User: The target is the response regulator PleD from Planctomycetia.

Target sequence: MSDSTLPEGTHRILIADDNVANRELLEAYLAEIDCEIETSVDGQDTLDKIASFEPDVVLLDVMMPKLSGFEVCKQIKDNPDTSHVMVFVDVSNAFAMP

Starting minibinder: SPEEEEKALLILIILIALLIITIRALRRAKEEGEEGDEEVKKIEKEVIKAAKEALKIYKDPKFRKIVRRRFPKKFKKLEKLAEELERELQ

Predicted structure:
């Protein structure tokens, strides 16, 4: 039985952004944090990855193709299996969208 | 609790990173756009307010003492980001 004094709290972060530069920027800001990072490139890919990667936190770009970030956020919060996931909505690319 | 403190530290790191990115994007929009500066100004005020609140949490002596001791690597990252955010607010 393993009982080592391993650090708690490896967190799983999903970065949902279709822009390579934005994803790389977010990954750079999260570098050196002891966490697992996965990326997704559109709204449907994000929903698929939430199921497979089971993130604790989603960084969600509102300007993604297929399903908008707002639609994805709604689906996350409407599903009891995923409603606990912390969602941060990135509006930096959406100043033309209210 | 240690679990809650680590989660709060992670949340603060992510929040500050997103605030920096958003402030820079807002400034670019202000410099390039003539129109819509009223909407950009309203959003900017909210983002600056959020940034100041995040920095207040970061500067809380009780929070700093606990997280610096328990999570030194994450705290070092937070410190770098907080300094960057402060520069953006000048």
């Amino acid at each position: 039985m393993s009982d080592s004094t391993l650090p708690e709290g490896t967190h799983r972060i999903l970065i949902a952004d279709d822009n390579v530069a934005n994803r790389e920027l977010l990954e750079a800001y999260l570098a050196e944090i002891d966490c697992e990072i996965e990326t997704s490139v559109d709204g449907q890919d994000t929903l698929d990855k939430i199921a497979s990667f089971e993130p604790d936190v989603v960084l969600l770009d509102v300007m993604m193709p297929k399903l908008s970030g707002f639609e994805v956020c709604k689906q996350i919060k409407d599903n009891p299996d995923t409603s606990h996931v912390m969602v941060f909505v990135d509006v930096s690319n959406a100043f033309a969208m209210p | 609790s240690p679990e809650e403190e680590e989660k709060a530290l992670l949340i603060l790191i992510i929040l500050i990173a997103l605030l920096i990115i958003t402030i820079r994007a807002l400034r670019r929009a202000k410099e390039e756009g003539e129109e819509g500066d009223e909407e950009v100004k309203k959003i900017e005020k909210e983002v600056i307010k959020a940034a100041k609140e995040a920095l207040k949490i970061y500067k809380d002596p009780k929070f700093r003492k606990i997280v610096r001791r328990r999570f030194p690597k994450k705290f070092k990252k937070l410190e770098k980001l907080a300094e960057e955010l402060e520069r953006e607010l000048q």

Model: Every structure and outcome here is a computer prediction, and none rests on a binding measurement.

User: What does the binder mutation E6M do in the first trial?

Model: It is predicted to leave binding about the same. E6, in the binder's first helix, only grazes the target's E8, G9 and H11. Methionine rests against G9 with no apparent benefit, so the starting sequence remains the working design.

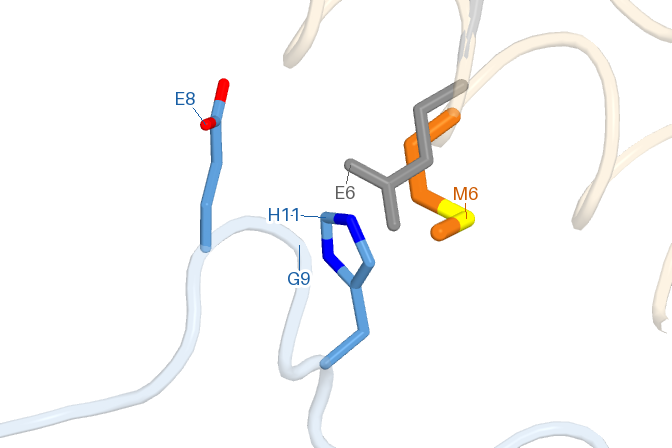
E6M near the target's E8, G9 and H11, with the old side chain gray, the new one orange and target residues blue. These views use one predicted model apiece and draw its polar contacts as dashes; only those that persist from model to model count as bonds in the text.

User: What about E6D together with K30I?

Model: This pair is predicted to strengthen binding, and both mutations enter the working design. D6 forms a hydrogen bond to the target's H11, which the longer glutamate only brushed. Binder position 30 has no lasting target contact as either residue. The new bond is the likelier cause, though the trial does not separate the two mutations.

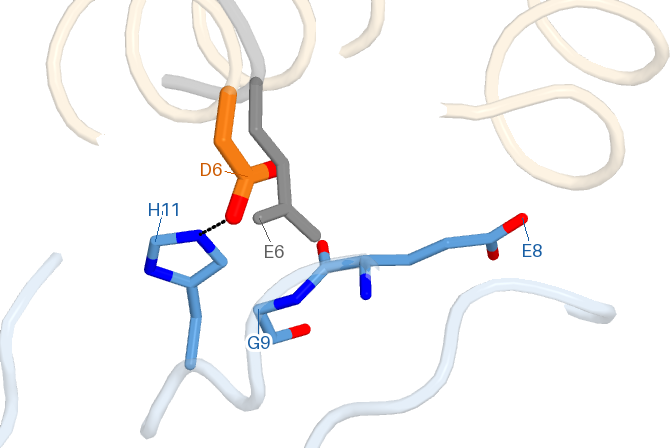
E6D with the target's E8, G9 and H11.

User: And V67S, in the binder's third helix?

Model: No real change in affinity is expected. Neither valine nor serine keeps in touch with the target, so the mutation is not kept.

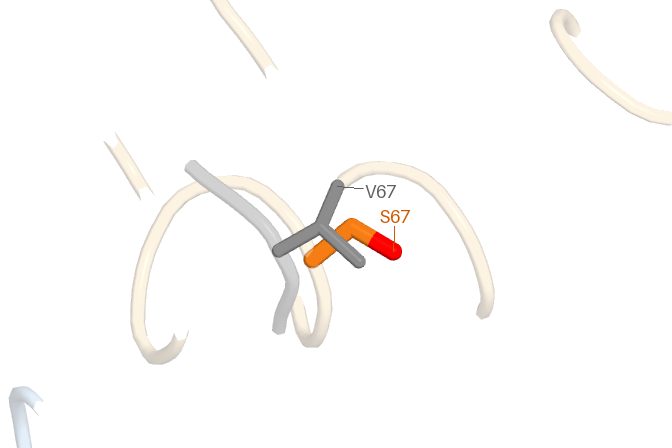
V67S, with no target residue close enough to be drawn.

User: How does K7A fare?

Model: Predicted binding is essentially unchanged. Although it neighbors D6 in the binder, position 7 makes no stable target contact as lysine or alanine. K7 stays.

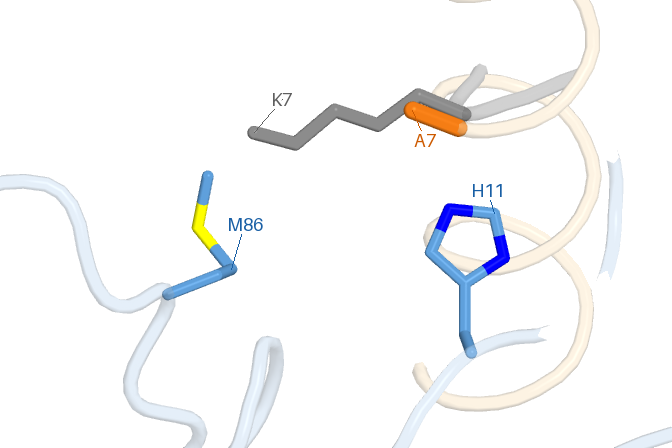
K7A with the target's H11 and M86.

User: What happens with L10N and K74N?

Model: Together they are predicted to weaken binding sharply, and both are dropped. The binder's L10 lies against the target's H11 and I33, while K74, in the fourth helix, skims the same area. The variant cannot be placed reliably, so its contacts are unknown. Losing leucine's nonpolar surface is a plausible cause, but K74N may contribute.

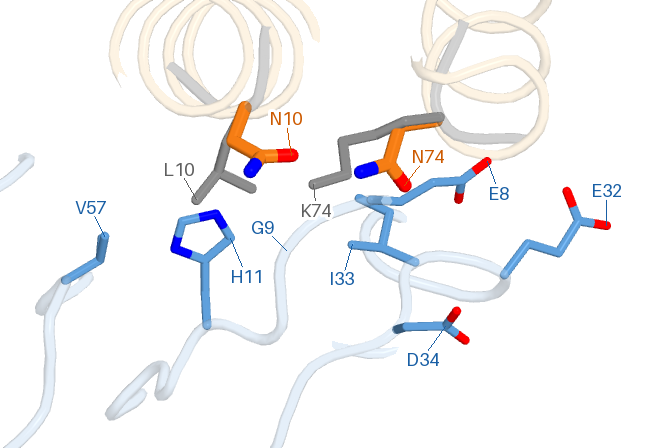
L10N and K74N laid onto the earlier design's pose, with target residues including H11 and I33.

User: What of D6T with A25W?

Model: The combination is expected to reduce affinity and is set aside. In the working design, D6 bonds to the target's H11 and A25 sits against its S92. The variant's pose is uncertain. Threonine may fail to replace that bond, or tryptophan may be too bulky for alanine's place.

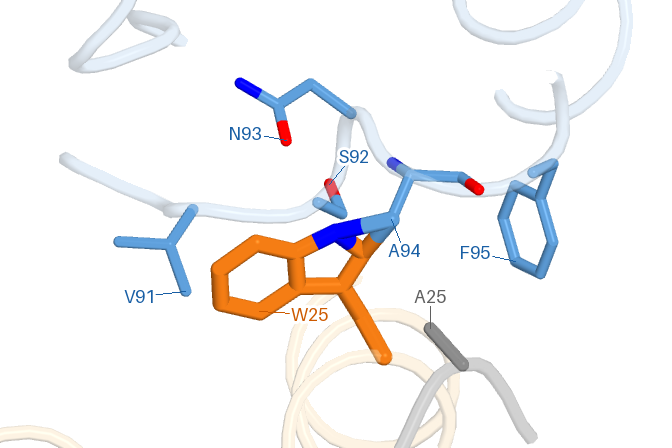
A25W with the target's V91, S92, N93, A94 and F95.

User: What does I11Y do?

Model: I11Y is predicted to boost binding and is carried forward. Isoleucine touches the target's F88, whereas tyrosine reaches M86 as well. The broad aromatic ring probably covers more of this nonpolar strand surface, and here the gain belongs to a single mutation.

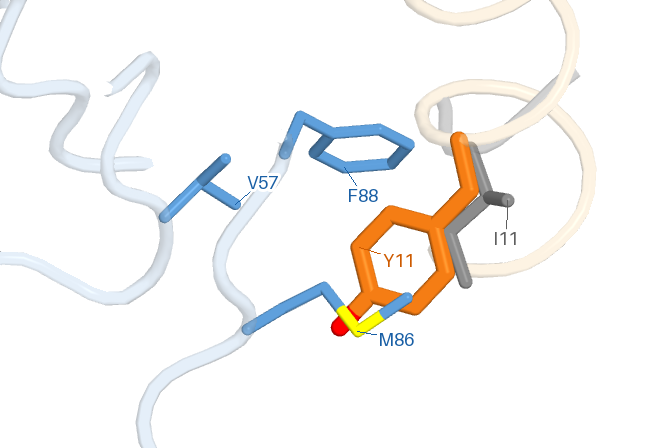
I11Y with the target's V57, M86 and F88.

User: And L18V, further along that helix?

Model: It is predicted to diminish binding, so L18 stays. Leucine spans the target's F88 and D90, but the shorter valine retains only D90. Contacts appear elsewhere, including the binder's Y11 with the target's V57, yet they do not seem to make up for the lost reach to F88.

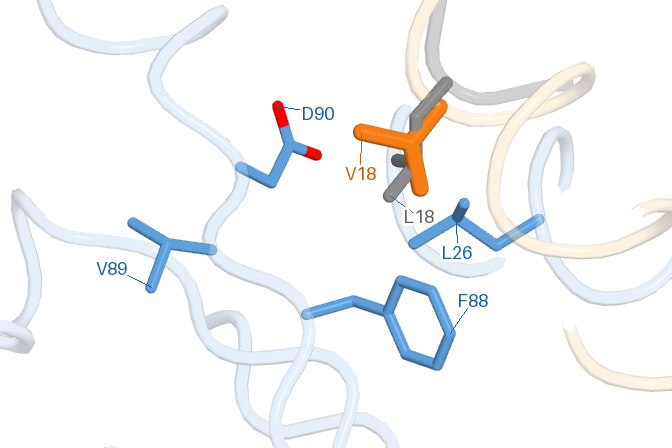
L18V with the target's L26, F88, V89 and D90.

User: How do I13G and E32K in the binder turn out?

Model: A large drop in affinity is expected, and neither is kept. Glycine gives up the contact between the binder's I13 and the target's I33, and it may also loosen the helix. The binder's K77 loses its hydrogen bond to the backbone of the target's Y29 too. Binder position 32 only grazes the target's M97 with either charge, making I13G the stronger suspect.

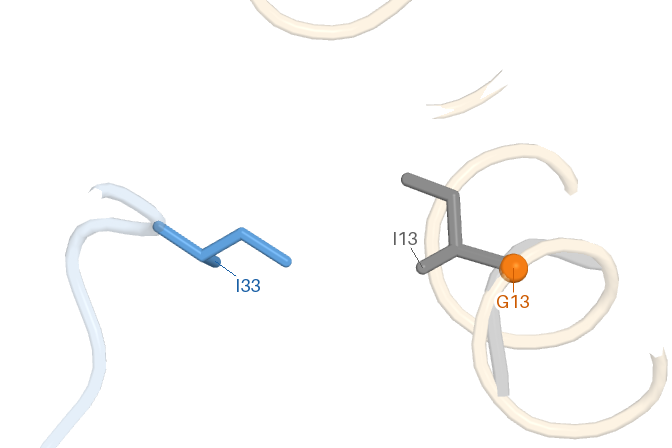
I13G with the target's I33.

User: What about A17I with E44A?

Model: These are expected to enhance affinity, and the working design takes both. Binder residue 17 lies against the target's Y29 before and after, but isoleucine offers the ring more nonpolar surface. That may explain the gain, even though the binder's I20 loses touch with Y29. Position 44, in the second helix, has no sustained target contact either way, but an indirect effect remains possible.

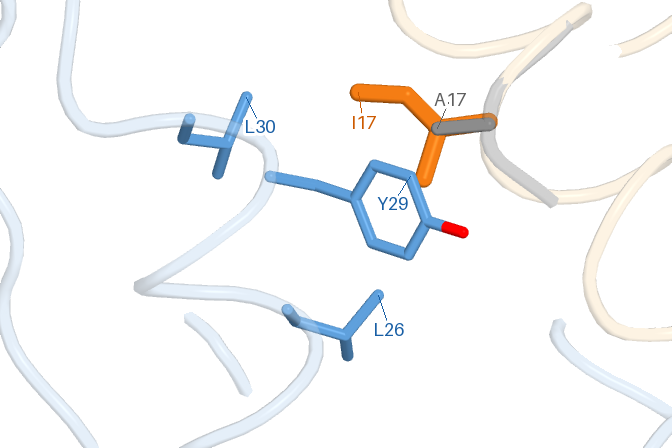
A17I with the target's L26, Y29 and L30.

User: What does I21Y do, one turn along?

Model: It is predicted to weaken binding greatly, so I21 is retained. Both side chains touch the target's L25 and Y29, so the contacts do not explain the loss. Tyrosine may simply fit poorly against this target helix.

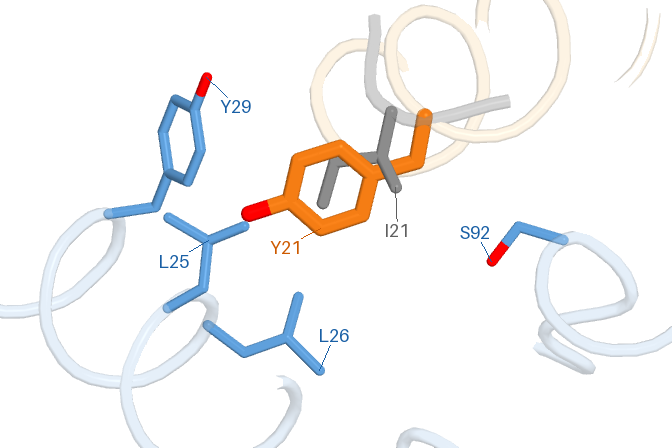
I21Y with the target's L25, L26, Y29 and S92.

User: And I17T with R24Y?

Model: The pair is predicted to diminish binding and is not adopted. Threonine still meets the target's Y29, but is smaller and more polar than isoleucine. At binder position 24, arginine's hydrogen bond to Y29 disappears, and tyrosine finds no lasting partner. Either change could account for the decline.

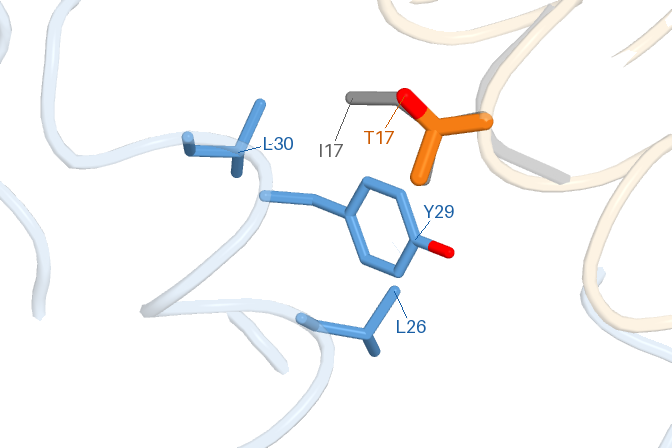
I17T with the target's L26, Y29 and L30.

User: What comes of L10D and L81Y?

Model: They are expected to reduce affinity severely, and both leucines stay. The binder's L10 rests on the target's H11, and L81, in the fourth helix, on its Y29. No dependable pose emerges for the variant. Burying an aspartate could be costly, and tyrosine could crowd Y29, but the effects cannot be separated.

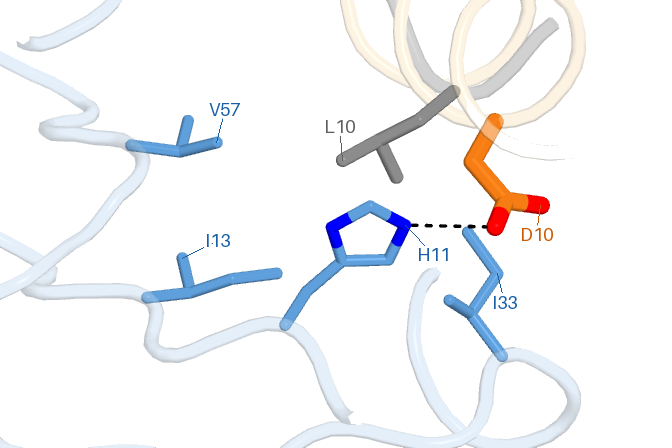
L10D with the target's H11, I13, I33 and V57.

User: How about I17R alone?

Model: I17R is predicted to weaken binding drastically and is discarded. Isoleucine sits against the target's Y29, while the arginine variant has no trustworthy placement. A long, charged side chain probably suits this hydrophobic spot poorly.

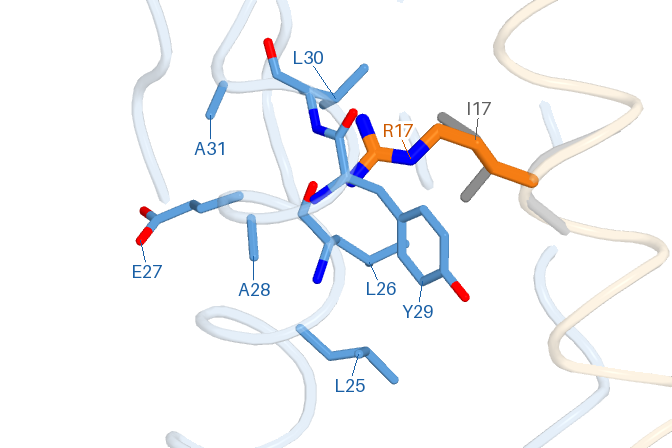
I17R laid onto the earlier design's pose, with target residues including L26, Y29 and L30.

User: What do D6E and L81A do?

Model: Together they are predicted to diminish binding, leaving the working design as it is. Back as glutamate, binder residue 6 loses its hydrogen bond to the target's H11 and merely brushes E8, G9 and H11. Alanine at 81 no longer reaches the target's Y29. New contacts, such as the binder's F71 with the target's E8, apparently fail to compensate.

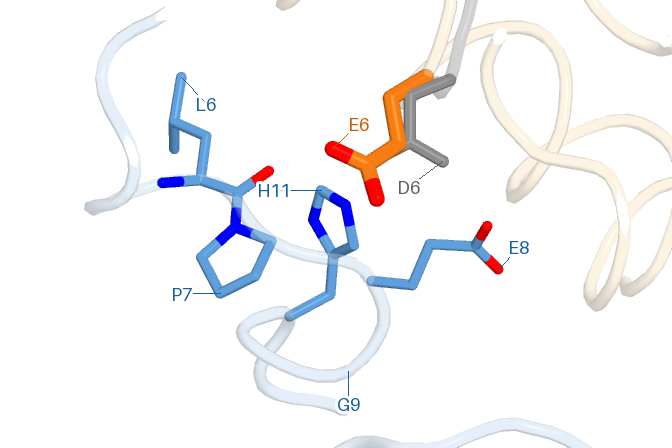
D6E with target residues including E8, G9 and H11.

User: And L10G with K77R?

Model: This pair is expected to reduce affinity steeply and is not kept. Glycine hardly touches the target's H11, where leucine sat. Arginine loses K77's hydrogen bond to the backbone of the target's Y29 and only skims its E32, I33 and D34. Other contacts rearrange: the binder's D6, Y11 and I14 lose the target's H11, F88 and L59, respectively, while some new ones form. The interface seems to shift broadly, and neither mutation can be blamed alone.

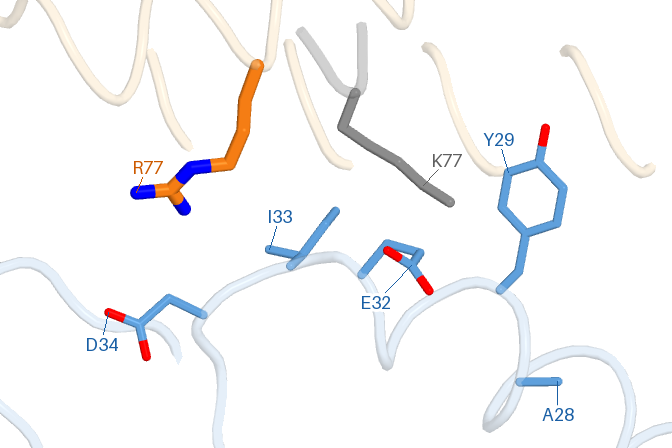
K77R with the target's A28, Y29, E32, I33 and D34.

User: Which design is best overall?

Model: The one carrying E6D, I11Y, A17I, K30I and E44A. It is predicted to bind far more strongly than the start, with a confidently modelled interface.

Final sequence: SPEEEDKALLYLIILIILLIITIRALRRAIEEGEEGDEEVKKIAKEVIKAAKEALKIYKDPKFRKIVRRRFPKKFKKLEKLAEELERELQ

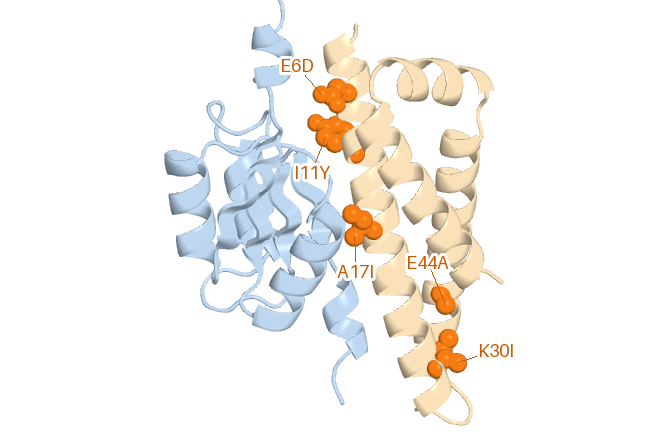
The final complex, with the target pale blue, the binder pale orange and the side chains that differ from the start as orange spheres.

User: So what does this target want from a binder?

Model: The predictions favor a largely hydrophobic first helix lying across the target's strands and the helix bearing Y29. On the strand side, they favor tyrosine at binder position 11 over the target's V57, M86 and F88, and leucine at 18, long enough to reach F88. The binder's I14, never varied, also meets the target's L59 and F88. On the helix side, they favor isoleucine at 17 and 21 against the target's Y29. The binder's L10, I13 and L81 appear worth keeping against the target's H11, I33 and Y29, respectively, though they were changed only in paired trials.

Polar contacts complete the modelled interface. The binder's short, acidic D6 bonds to the target's H11, as does K74. Its R24 and E84 bond to the target's Y29, K77 bonds to that residue's backbone, and K80 forms a salt bridge with the target's E32.

The predictions argue against arginine at binder position 17, tyrosine at 21 and valine at 18. Less certainly, they disfavor polar residues or glycine at 10, glycine at 13, and replacements that break the hydrogen bonds from 6, 24 or 77.